# Fitting a helical minibinder to a Curtobacterium BON domain-containing protein

How do you cover a mostly nonpolar surface while also satisfying the charged side chains and exposed backbone around it? That is the problem posed by this site on a BON domain-containing protein from Curtobacterium, and the 66-residue minibinder meets it with two helices.

Target sequence: MHRPLLTAHTVDTVTERWFTSAALDATGLIASLRIDEERIVLSGDTGCHAERTLALEIAEEVAGSGAVRNEITIRPLRVGADDTDGTVTARAAAALDALPGGDAITVTVLDHVATLHGVVPDVATRVASHAAVARTEGVHFVDNRVTVDDRPAL

Starting binder: SDEERRAEIAELERRKAFFEEVAAVFKALIETTSPDNLDRLGRYQKNYKNAQRLLKRVEAELAEAQ

Structure prediction before any mutation:
């Protein structure tokens, strides 16, 4: 049983992979090398179990399944008294309007599920939009369908 | 070969631009998060530093490839 050597490069690869994943709000996630345990420790939180599972799967693909300890927690649901679809959609749209490049993205909220559509020029804009909507009061899950088109403008 | 070197430089330039944008995202998140939300701020600050460290590594790799 031979585990791969864990280095700062391993942590950096996990972090980069997390930030490039459209299905994951990685802004609250940290990967740390624990040399004394010979493990990568995942900490922080996600908005749902599916994101926590995805964050773990990515780290295991990079570091090996025996090399990862998952301490990620799931954020409590944010439930308000007036979380109608229209009200939550307006909150999510306002969060996007506050972002550079957010005007390229549309959001619709149905039953606490926010669906994002659009084409953006870079991954960072997709990451920021996912994070902003995921933290919006009344949003419990983000279905991020934003695509990245990094080709130079025509 | 020169072709392989140019492809390597192009990939490093894409990664550099990516980490510049990610750092900008965390800077914006820090500026717009309530100062009372210490846990969120702490994680955003750490990820801002992570993005800057990754950027510095890509810049060093670019200097060496050129």
């Amino acid at each position: 049983m031979h585990r791969p050597l864990l280095t700062a490069h391993t942590v950096d690869t996990v972090t980069e992979r997390w930030f490039t994943s459209a299905a994951l709000d990685a802004t609250g996630l940290i990967a740390s090398l624990r040399i004394d345990e010979e493990r990568i420790v995942l900490s922080g939180d996600t908005g749902c179990h599916a994101e926590r599972t995805l964050a773990l799967e990515i780290a295991e693909e990079v570091a090996g399944s025996g090399a990862v300890r998952n301490e990620i927690t799931i954020r409590p649901l944010r439930v308000g008294a007036d979380d109608t679809d229209g009200t939550v959609t307006a909150r999510a749209a306002a969060a996007l309007d506050a972002l550079p490049g957010g005007d390229a993205i549309t959001v619709t909220v149905l039953d606490h599920v926010a669906t994002l559509h659009g084409v953006v020029p870079d991954v960072a804009t997709r990451v920021a939009s996912h994070a902003a909507v995921a933290r919006t009061e009344g949003v419990h899950f983000v279905d991020n369908r934003v695509t990245v088109d990094d080709r130079p403008a025509l | 070969s020169d072709e392989e070197r140019r492809a390597e430089i192009a990939e490093l330039e894409r990664r550099k631009a990516f980490f510049e944008e990610v750092a900008a995202v965390f800077k914006a998140l820090i500026e717009t998060t309530s100062p009372d939300n210490l846990d969120r701020l702490g994680r955003y600050q750490k990820n801002y530093k992570n993005a800057q460290r990754l950027l510095k590594r890509v810049e060093a790799e670019l200097a060496e490839a050129q």

All structures and binding outcomes here are computational estimates, and none has been measured. Each mutant is compared with the parent sequence, meaning the best design up to that point. Mutations are always in the binder.

## F19R/K46Y

Binder Phe19, in the first helix, rests against target Glu16, while Lys46, in the second, lies on target Ile30. The predicted effect is negative. Arg19 forms a salt bridge with Glu16 and Tyr46 still covers Ile30, but binder Asn47 loses its contact with target Phe19 and its hydrogen bond to the Thr27 backbone. The new charge pair may not make up for that disturbance.

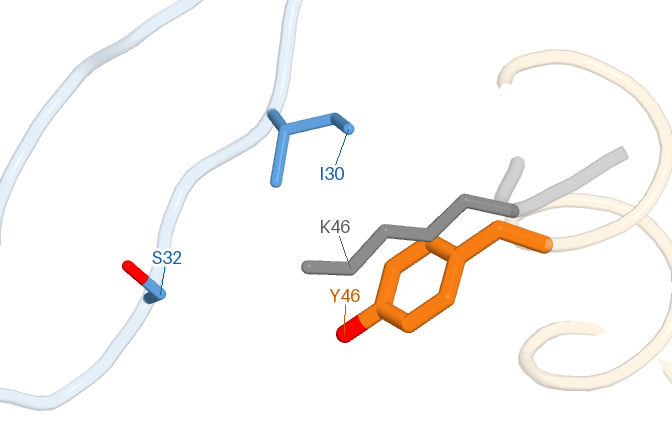
K46Y near target Ile30 and Ser32, with the old side chain gray, the new one orange and target residues blue. These views use one predicted model apiece and draw its polar contacts as dashes; some don't hold up in repeat predictions, and the text doesn't count them.

## F26D/R53M

Binder Phe26 packs against target Phe19 and Thr27, and Arg53 pairs with target Asp12. Here the predicted effect is strongly negative, with no reliable binding pose. Placing a carboxylate on a nonpolar patch and removing a salt bridge could each be costly.

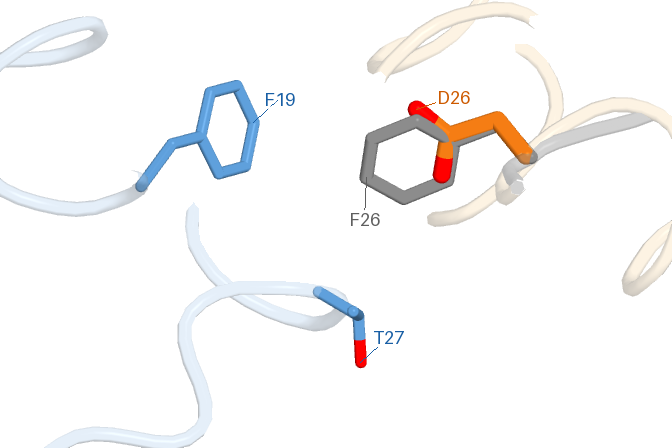
F26D, laid onto the parent's pose, with target Phe19 and Thr27.

## D39Y

Asp39, in the second helix, sits near a like charge, target Asp45. Replacing it has a large negative predicted effect, and the model cannot place the binder with confidence. Relieving repulsion ought to help, so the known contacts do not explain this result.

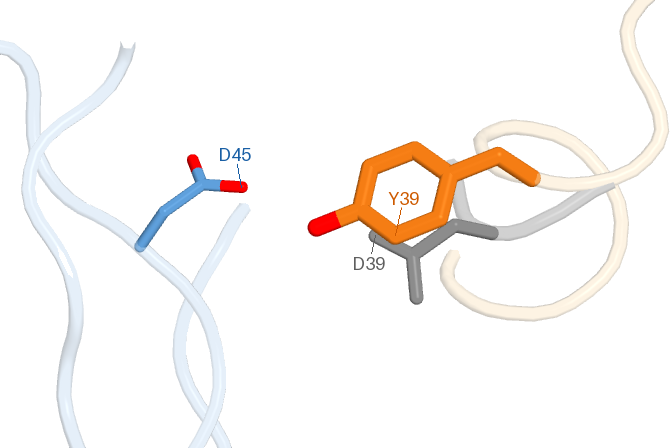
D39Y beside target Asp45.

## E21Q/R57T

Binder Glu21 touches target Ala124 and lies near the acidic Asp122, while Arg57 makes a salt bridge with target Asp12. The predicted effect is again strongly negative, leaving no dependable pose. Threonine cannot replace arginine's charge or reach, which makes R57T the likelier culprit, though it is not tested alone.

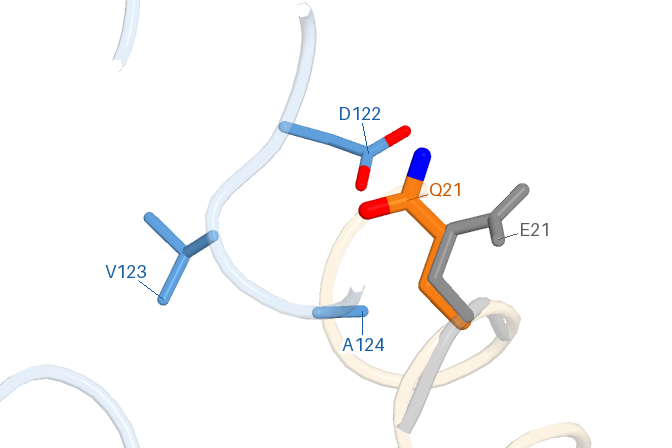
E21Q, overlaid on the parent's pose, with target Asp122, Val123 and Ala124.

## V25T/Y44K/R53M

Binder Val25 contacts target Ala124 and Ala128. Tyr44 lies against target Thr27 and Arg135, hydrogen bonding to the latter, and Arg53 pairs with Asp12. This combination has a large negative predicted effect and no trustworthy pose. Lysine would bring positive charge toward Arg135, but a hydroxyl among the alanines or the missing salt bridge could also be responsible.

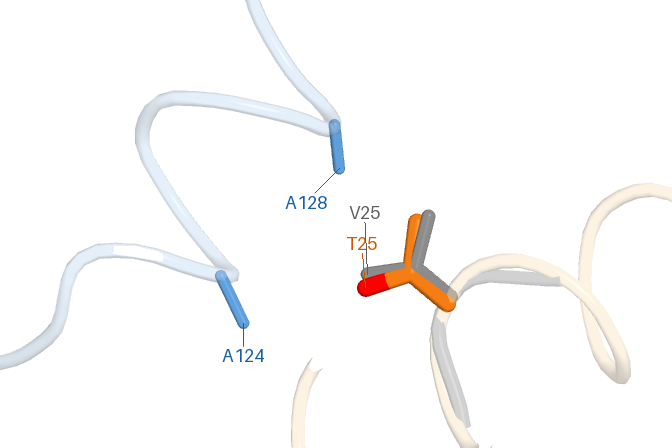
V25T, placed on the parent's pose, with target Ala124 and Ala128.

## N47H

Binder Asn47 touches target Phe19 and hydrogen bonds to the backbone of target Thr27 and Leu29. With histidine here, the predicted effect is strongly negative and the binding mode becomes uncertain. A small amide can donate and accept hydrogen bonds in a tight space, and the larger ring probably cannot match that geometry.

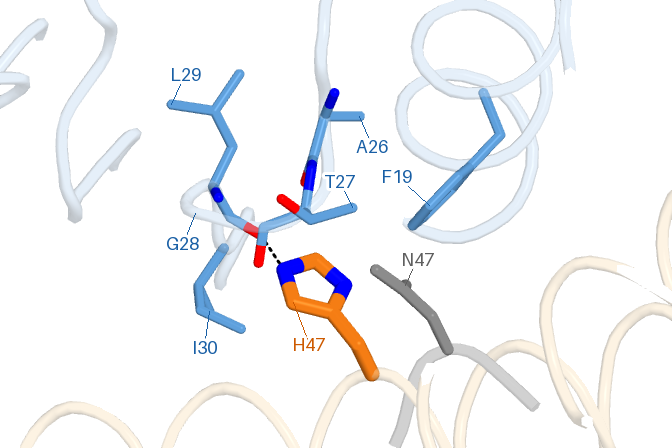
N47H with target Phe19 and the stretch from Ala26 to Ile30.

## V22Q/R43Y

Binder Val22 sits on target Phe19, and Arg43 runs along target Gly28 and Gly44. The pair produces a large negative predicted effect, with no convincing pose. Glutamine may be a poor partner for the phenyl ring, or a rigid tyrosine may fit badly where arginine can bend.

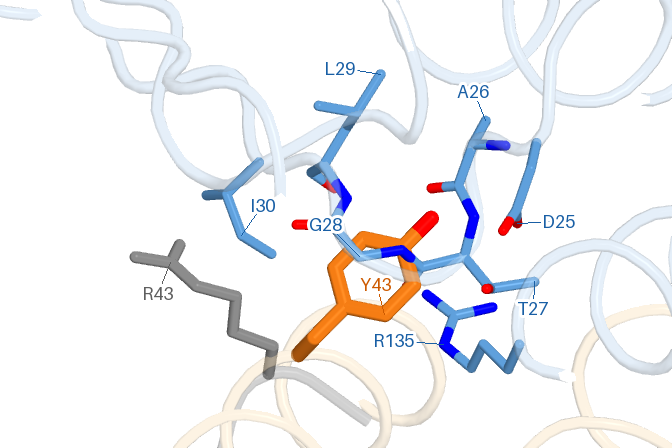
R43Y, superposed on the parent's pose, with target Asp25 through Ile30 and Arg135.

## F26V

This mutation shrinks binder Phe26, which contacts target Phe19 and Thr27. The predicted effect is positive, and the mutant becomes the parent sequence.

Val26 keeps only the Thr27 contact. Elsewhere, binder Tyr44 reaches target Gly28 and Asn47 gains a hydrogen bond to the target Ala26 backbone. Binder Arg40 no longer sits near the like charge of Arg135, although the Tyr44 hydrogen bond to Arg135 and the Val25 contact with Ala124 disappear. A smaller nonpolar side chain plausibly lets the binder settle better against the target loop.

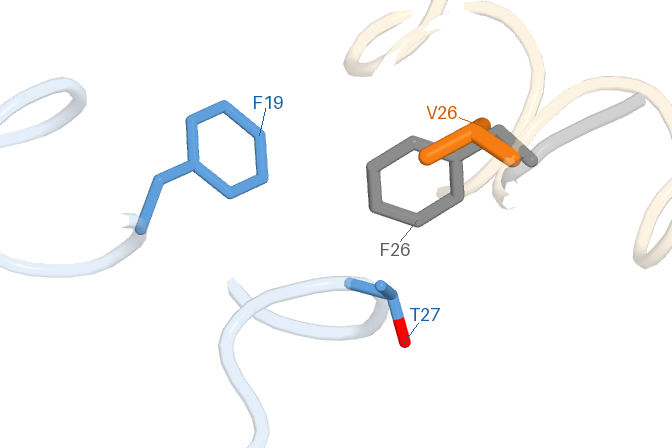
F26V with target Phe19 and Thr27.

## V22W/L29Q

Binder Val22 contacts target Phe19, while binder Leu29 packs against target Thr27 and Arg135. The predicted effect is strongly negative, and no pose is well supported. Tryptophan may be too large, or glutamine may give up useful nonpolar packing.

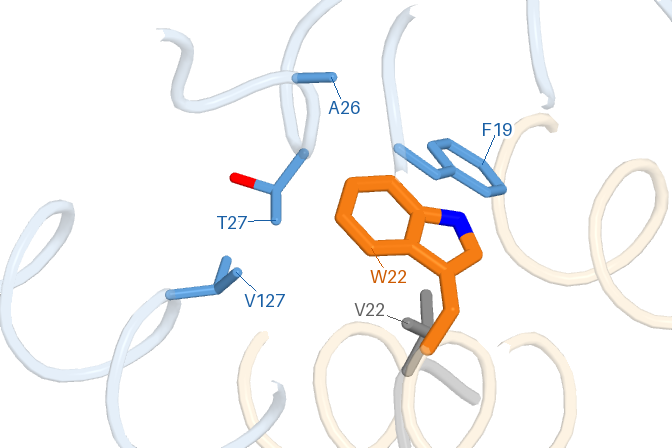
V22W with target Phe19, Ala26, Thr27 and Val127.

## E21N/V22L/K46T

Binder Glu21, Val22 and Lys46 touch target Ala124, Phe19 and Ile30, respectively. Together the mutations have a positive predicted effect, so all three enter the parent sequence. Each new residue keeps the same partner, so the contacts do not reveal the cause. Leucine may cover Phe19 more fully, and Asn21 removes a negative charge from the vicinity of target Asp122.

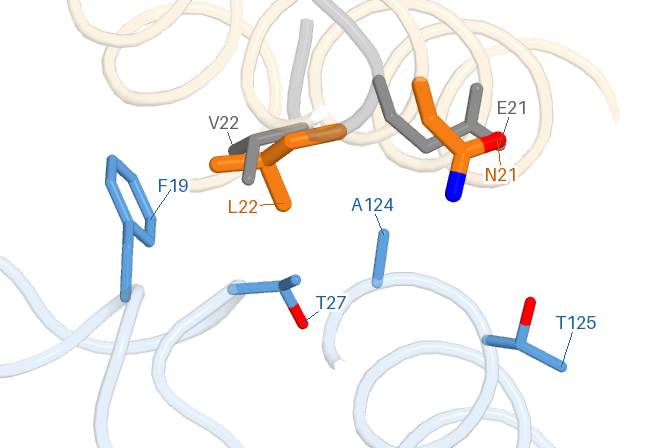
E21N and V22L with target Phe19, Thr27, Ala124 and Thr125.

## A28I/T32V

Neither Ala28 nor Thr32, late in the binder's first helix, makes a persistent target contact. The predicted effect is negative. The replacements make none either, and binder Leu54 loses touch with target Phe19. The cause may be indirect, perhaps involving the modest helix propensity of these beta-branched residues.

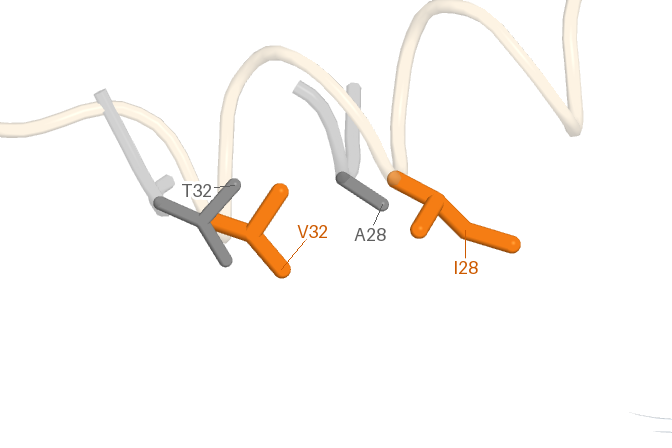
A28I and T32V, with no target residue near enough to be drawn.

## V25A/R43I

Binder Val25 touches target Ala128. Arg43 now packs along target Gly28, Ile30 and Gly44, hydrogen bonds to the Gly28 backbone and forms a salt bridge with Asp45. Changing both gives a negative predicted effect.

Ala25 only grazes Ala124 and Ala128. Ile43 retains packing on Gly28 and Ile30 but makes neither polar interaction, and binder Tyr44, Asn50 and Leu54 also lose contacts. Arginine's missing head group is a plausible cause.

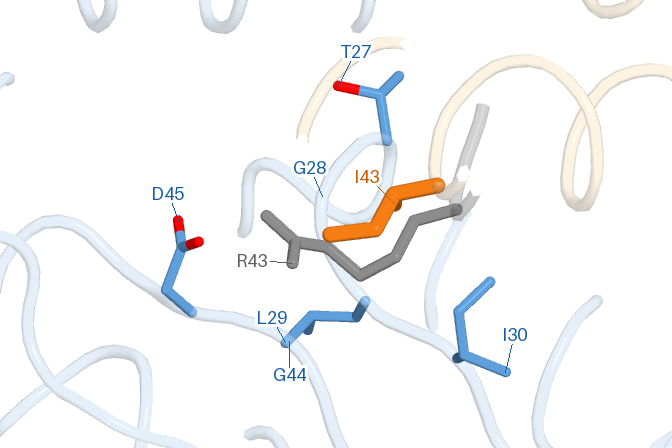
R43I with target Thr27 through Ile30, Gly44 and Asp45.

## A28I/R40Y/R43I

Binder Ala28 has no lasting contact, Arg40 pairs with target Asp45 near the like-charged Arg75, and Arg43 engages Gly28, Ile30, Gly44 and Asp45. This time the predicted effect is strongly negative.

Ile28 reaches target Pro100 and Tyr40 hydrogen bonds to Asp45, while Ile43 offers only packing. Binder Asn47 loses its bond to the Ala26 backbone, and Tyr44 and Asn50 lose contacts too. Removing both salt bridges to Asp45 at once may be especially costly.

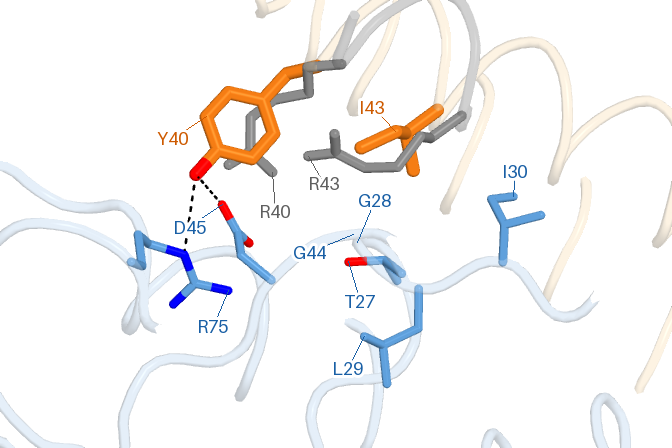
R43I and R40Y with target Thr27 through Ile30, Gly44, Asp45 and Arg75.

## V26S/R43L/T46D

Binder Val26 just brushes target Thr27, Arg43 links the Gly28 loop with Asp45, and Thr46 rests on Ile30. A large negative predicted effect follows, without a credible pose. Leucine cannot make arginine's polar bonds, and the other mutations put polar groups where there was nonpolar packing, so any of them might contribute.

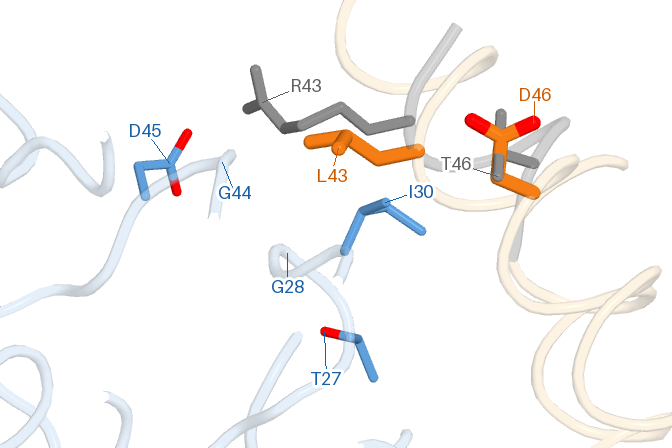
R43L and T46D with target Thr27, Gly28, Ile30, Gly44 and Asp45.

## L22E

Binder Leu22 packs against target Phe19. On its own, glutamate has a strongly negative predicted effect, and the binder has no reliable placement. The likely reason is the cost of stripping water from a carboxylate to bury it against a nonpolar ring.

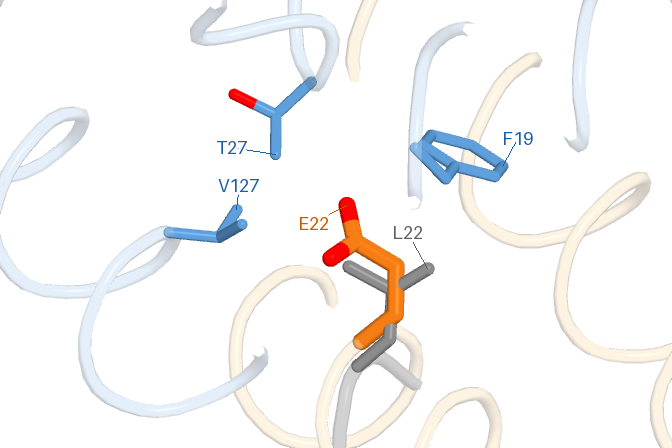
L22E, laid onto the parent's pose, with target Phe19, Thr27 and Val127.

## F18Y/L22Y

Binder Phe18 contacts target Phe19, Thr20, Val123 and Ala124, and Leu22 shares Phe19. The predicted effect is positive, and both tyrosines join the parent sequence.

Tyr18 keeps Phe19 and Thr20. Tyr22 spans target Phe19, Ala26 and Thr27 and hydrogen bonds to the backbone of Leu24 and Ala26. Binder Phe19 and Asn50 also gain packing on target Phe19, while Arg43 and Tyr44 stop packing on Gly28. Tyrosine probably suits this spot because its ring covers nonpolar surface while its hydroxyl can reach backbone, though neither mutation is isolated.

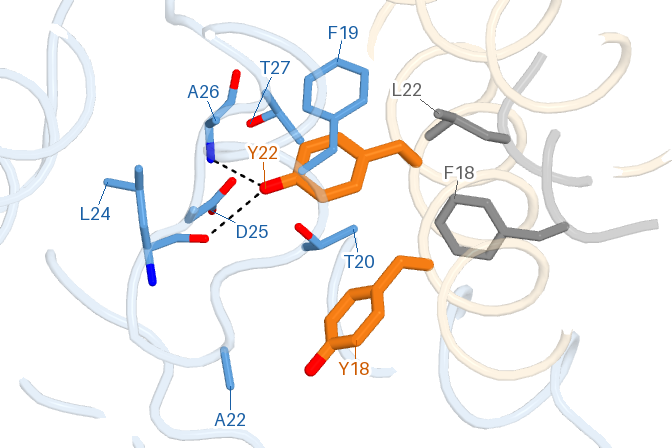
L22Y and F18Y with target Phe19, Thr20, Ala22 and Leu24 through Thr27.

## V25A/R40Y

In this parent, binder Val25 touches target Val127, and Arg40 pairs with target Asp45 close to Arg75. The predicted effect is positive, and both mutations are kept.

Ala25 nestles against Ala124, Val127 and Ala128, suggesting a closer fit between helices. Tyr40 hydrogen bonds to both Asp45 and Arg75, without the former charge repulsion. Binder Tyr18 gains a hydrogen bond to the target Phe19 backbone and Asn21 reaches Val123, while Tyr22 trades its backbone bonds and Ala26 contact for packing on Val127.

Both mutations appeared earlier in unfavorable mutants containing R43I. That points toward losing Arg43 as the earlier problem, although the parent has also changed since then.

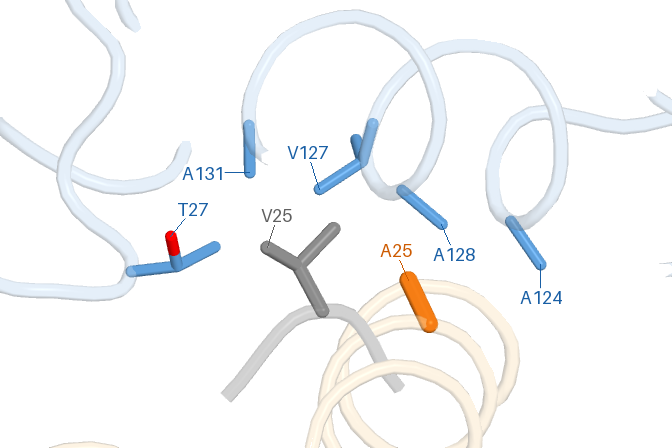
V25A with target Thr27, Ala124, Val127, Ala128 and Ala131.

## What this target asks of a binder

The best design overall carries F18Y/E21N/V22Y/V25A/F26V/R40Y/K46T. Its modelled interface is confident, and its predicted binding is far better than that of the starting binder.

Final binder: SDEERRAEIAELERRKAYFENYAAAVKALIETTSPDNLDYLGRYQTNYKNAQRLLKRVEAELAEAQ

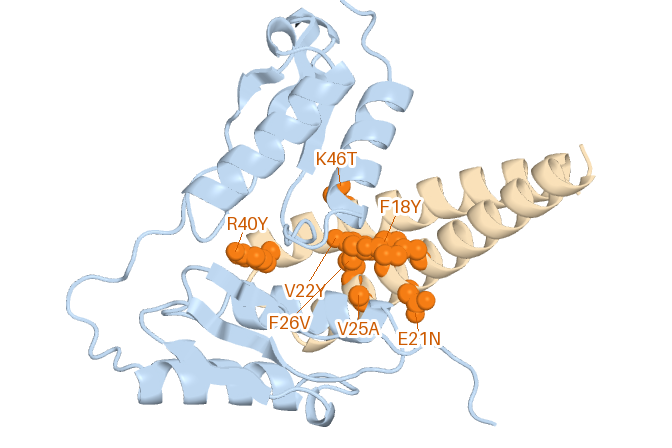
The final complex, with the target pale blue, the binder pale orange and side chains that differ from the start shown as orange spheres.

The predictions favor a largely nonpolar cover over target Phe19, supplied by binder Tyr18, Phe19, Tyr22 and Leu54. Nearby, they favor compact residues: alanine at binder position 25 against the target's Ala124 to Ala128 stretch, and valine over phenylalanine at 26. Neutral Asn21 and Thr46 accompany a predicted gain, though their individual roles are unresolved.

The favored polar groups have specific partners. Binder Asn47 bonds to the backbone of target Ala26, Thr27 and Leu29, Arg43 reaches Gly28 and Asp45, and Tyr40 bridges Asp45 and Arg75. Tyr44 bonds to target Arg135, Arg15 pairs with Glu16, and Arg53 and Arg57 pair with Asp12.

The clearest things to avoid, each predicted from a single mutation, are glutamate at binder position 22, histidine at 47 and the unexplained tyrosine at 39. The predictions also favor keeping binder Arg43, Arg53 and Arg57, since every mutant replacing one of them fares worse, though always alongside other changes.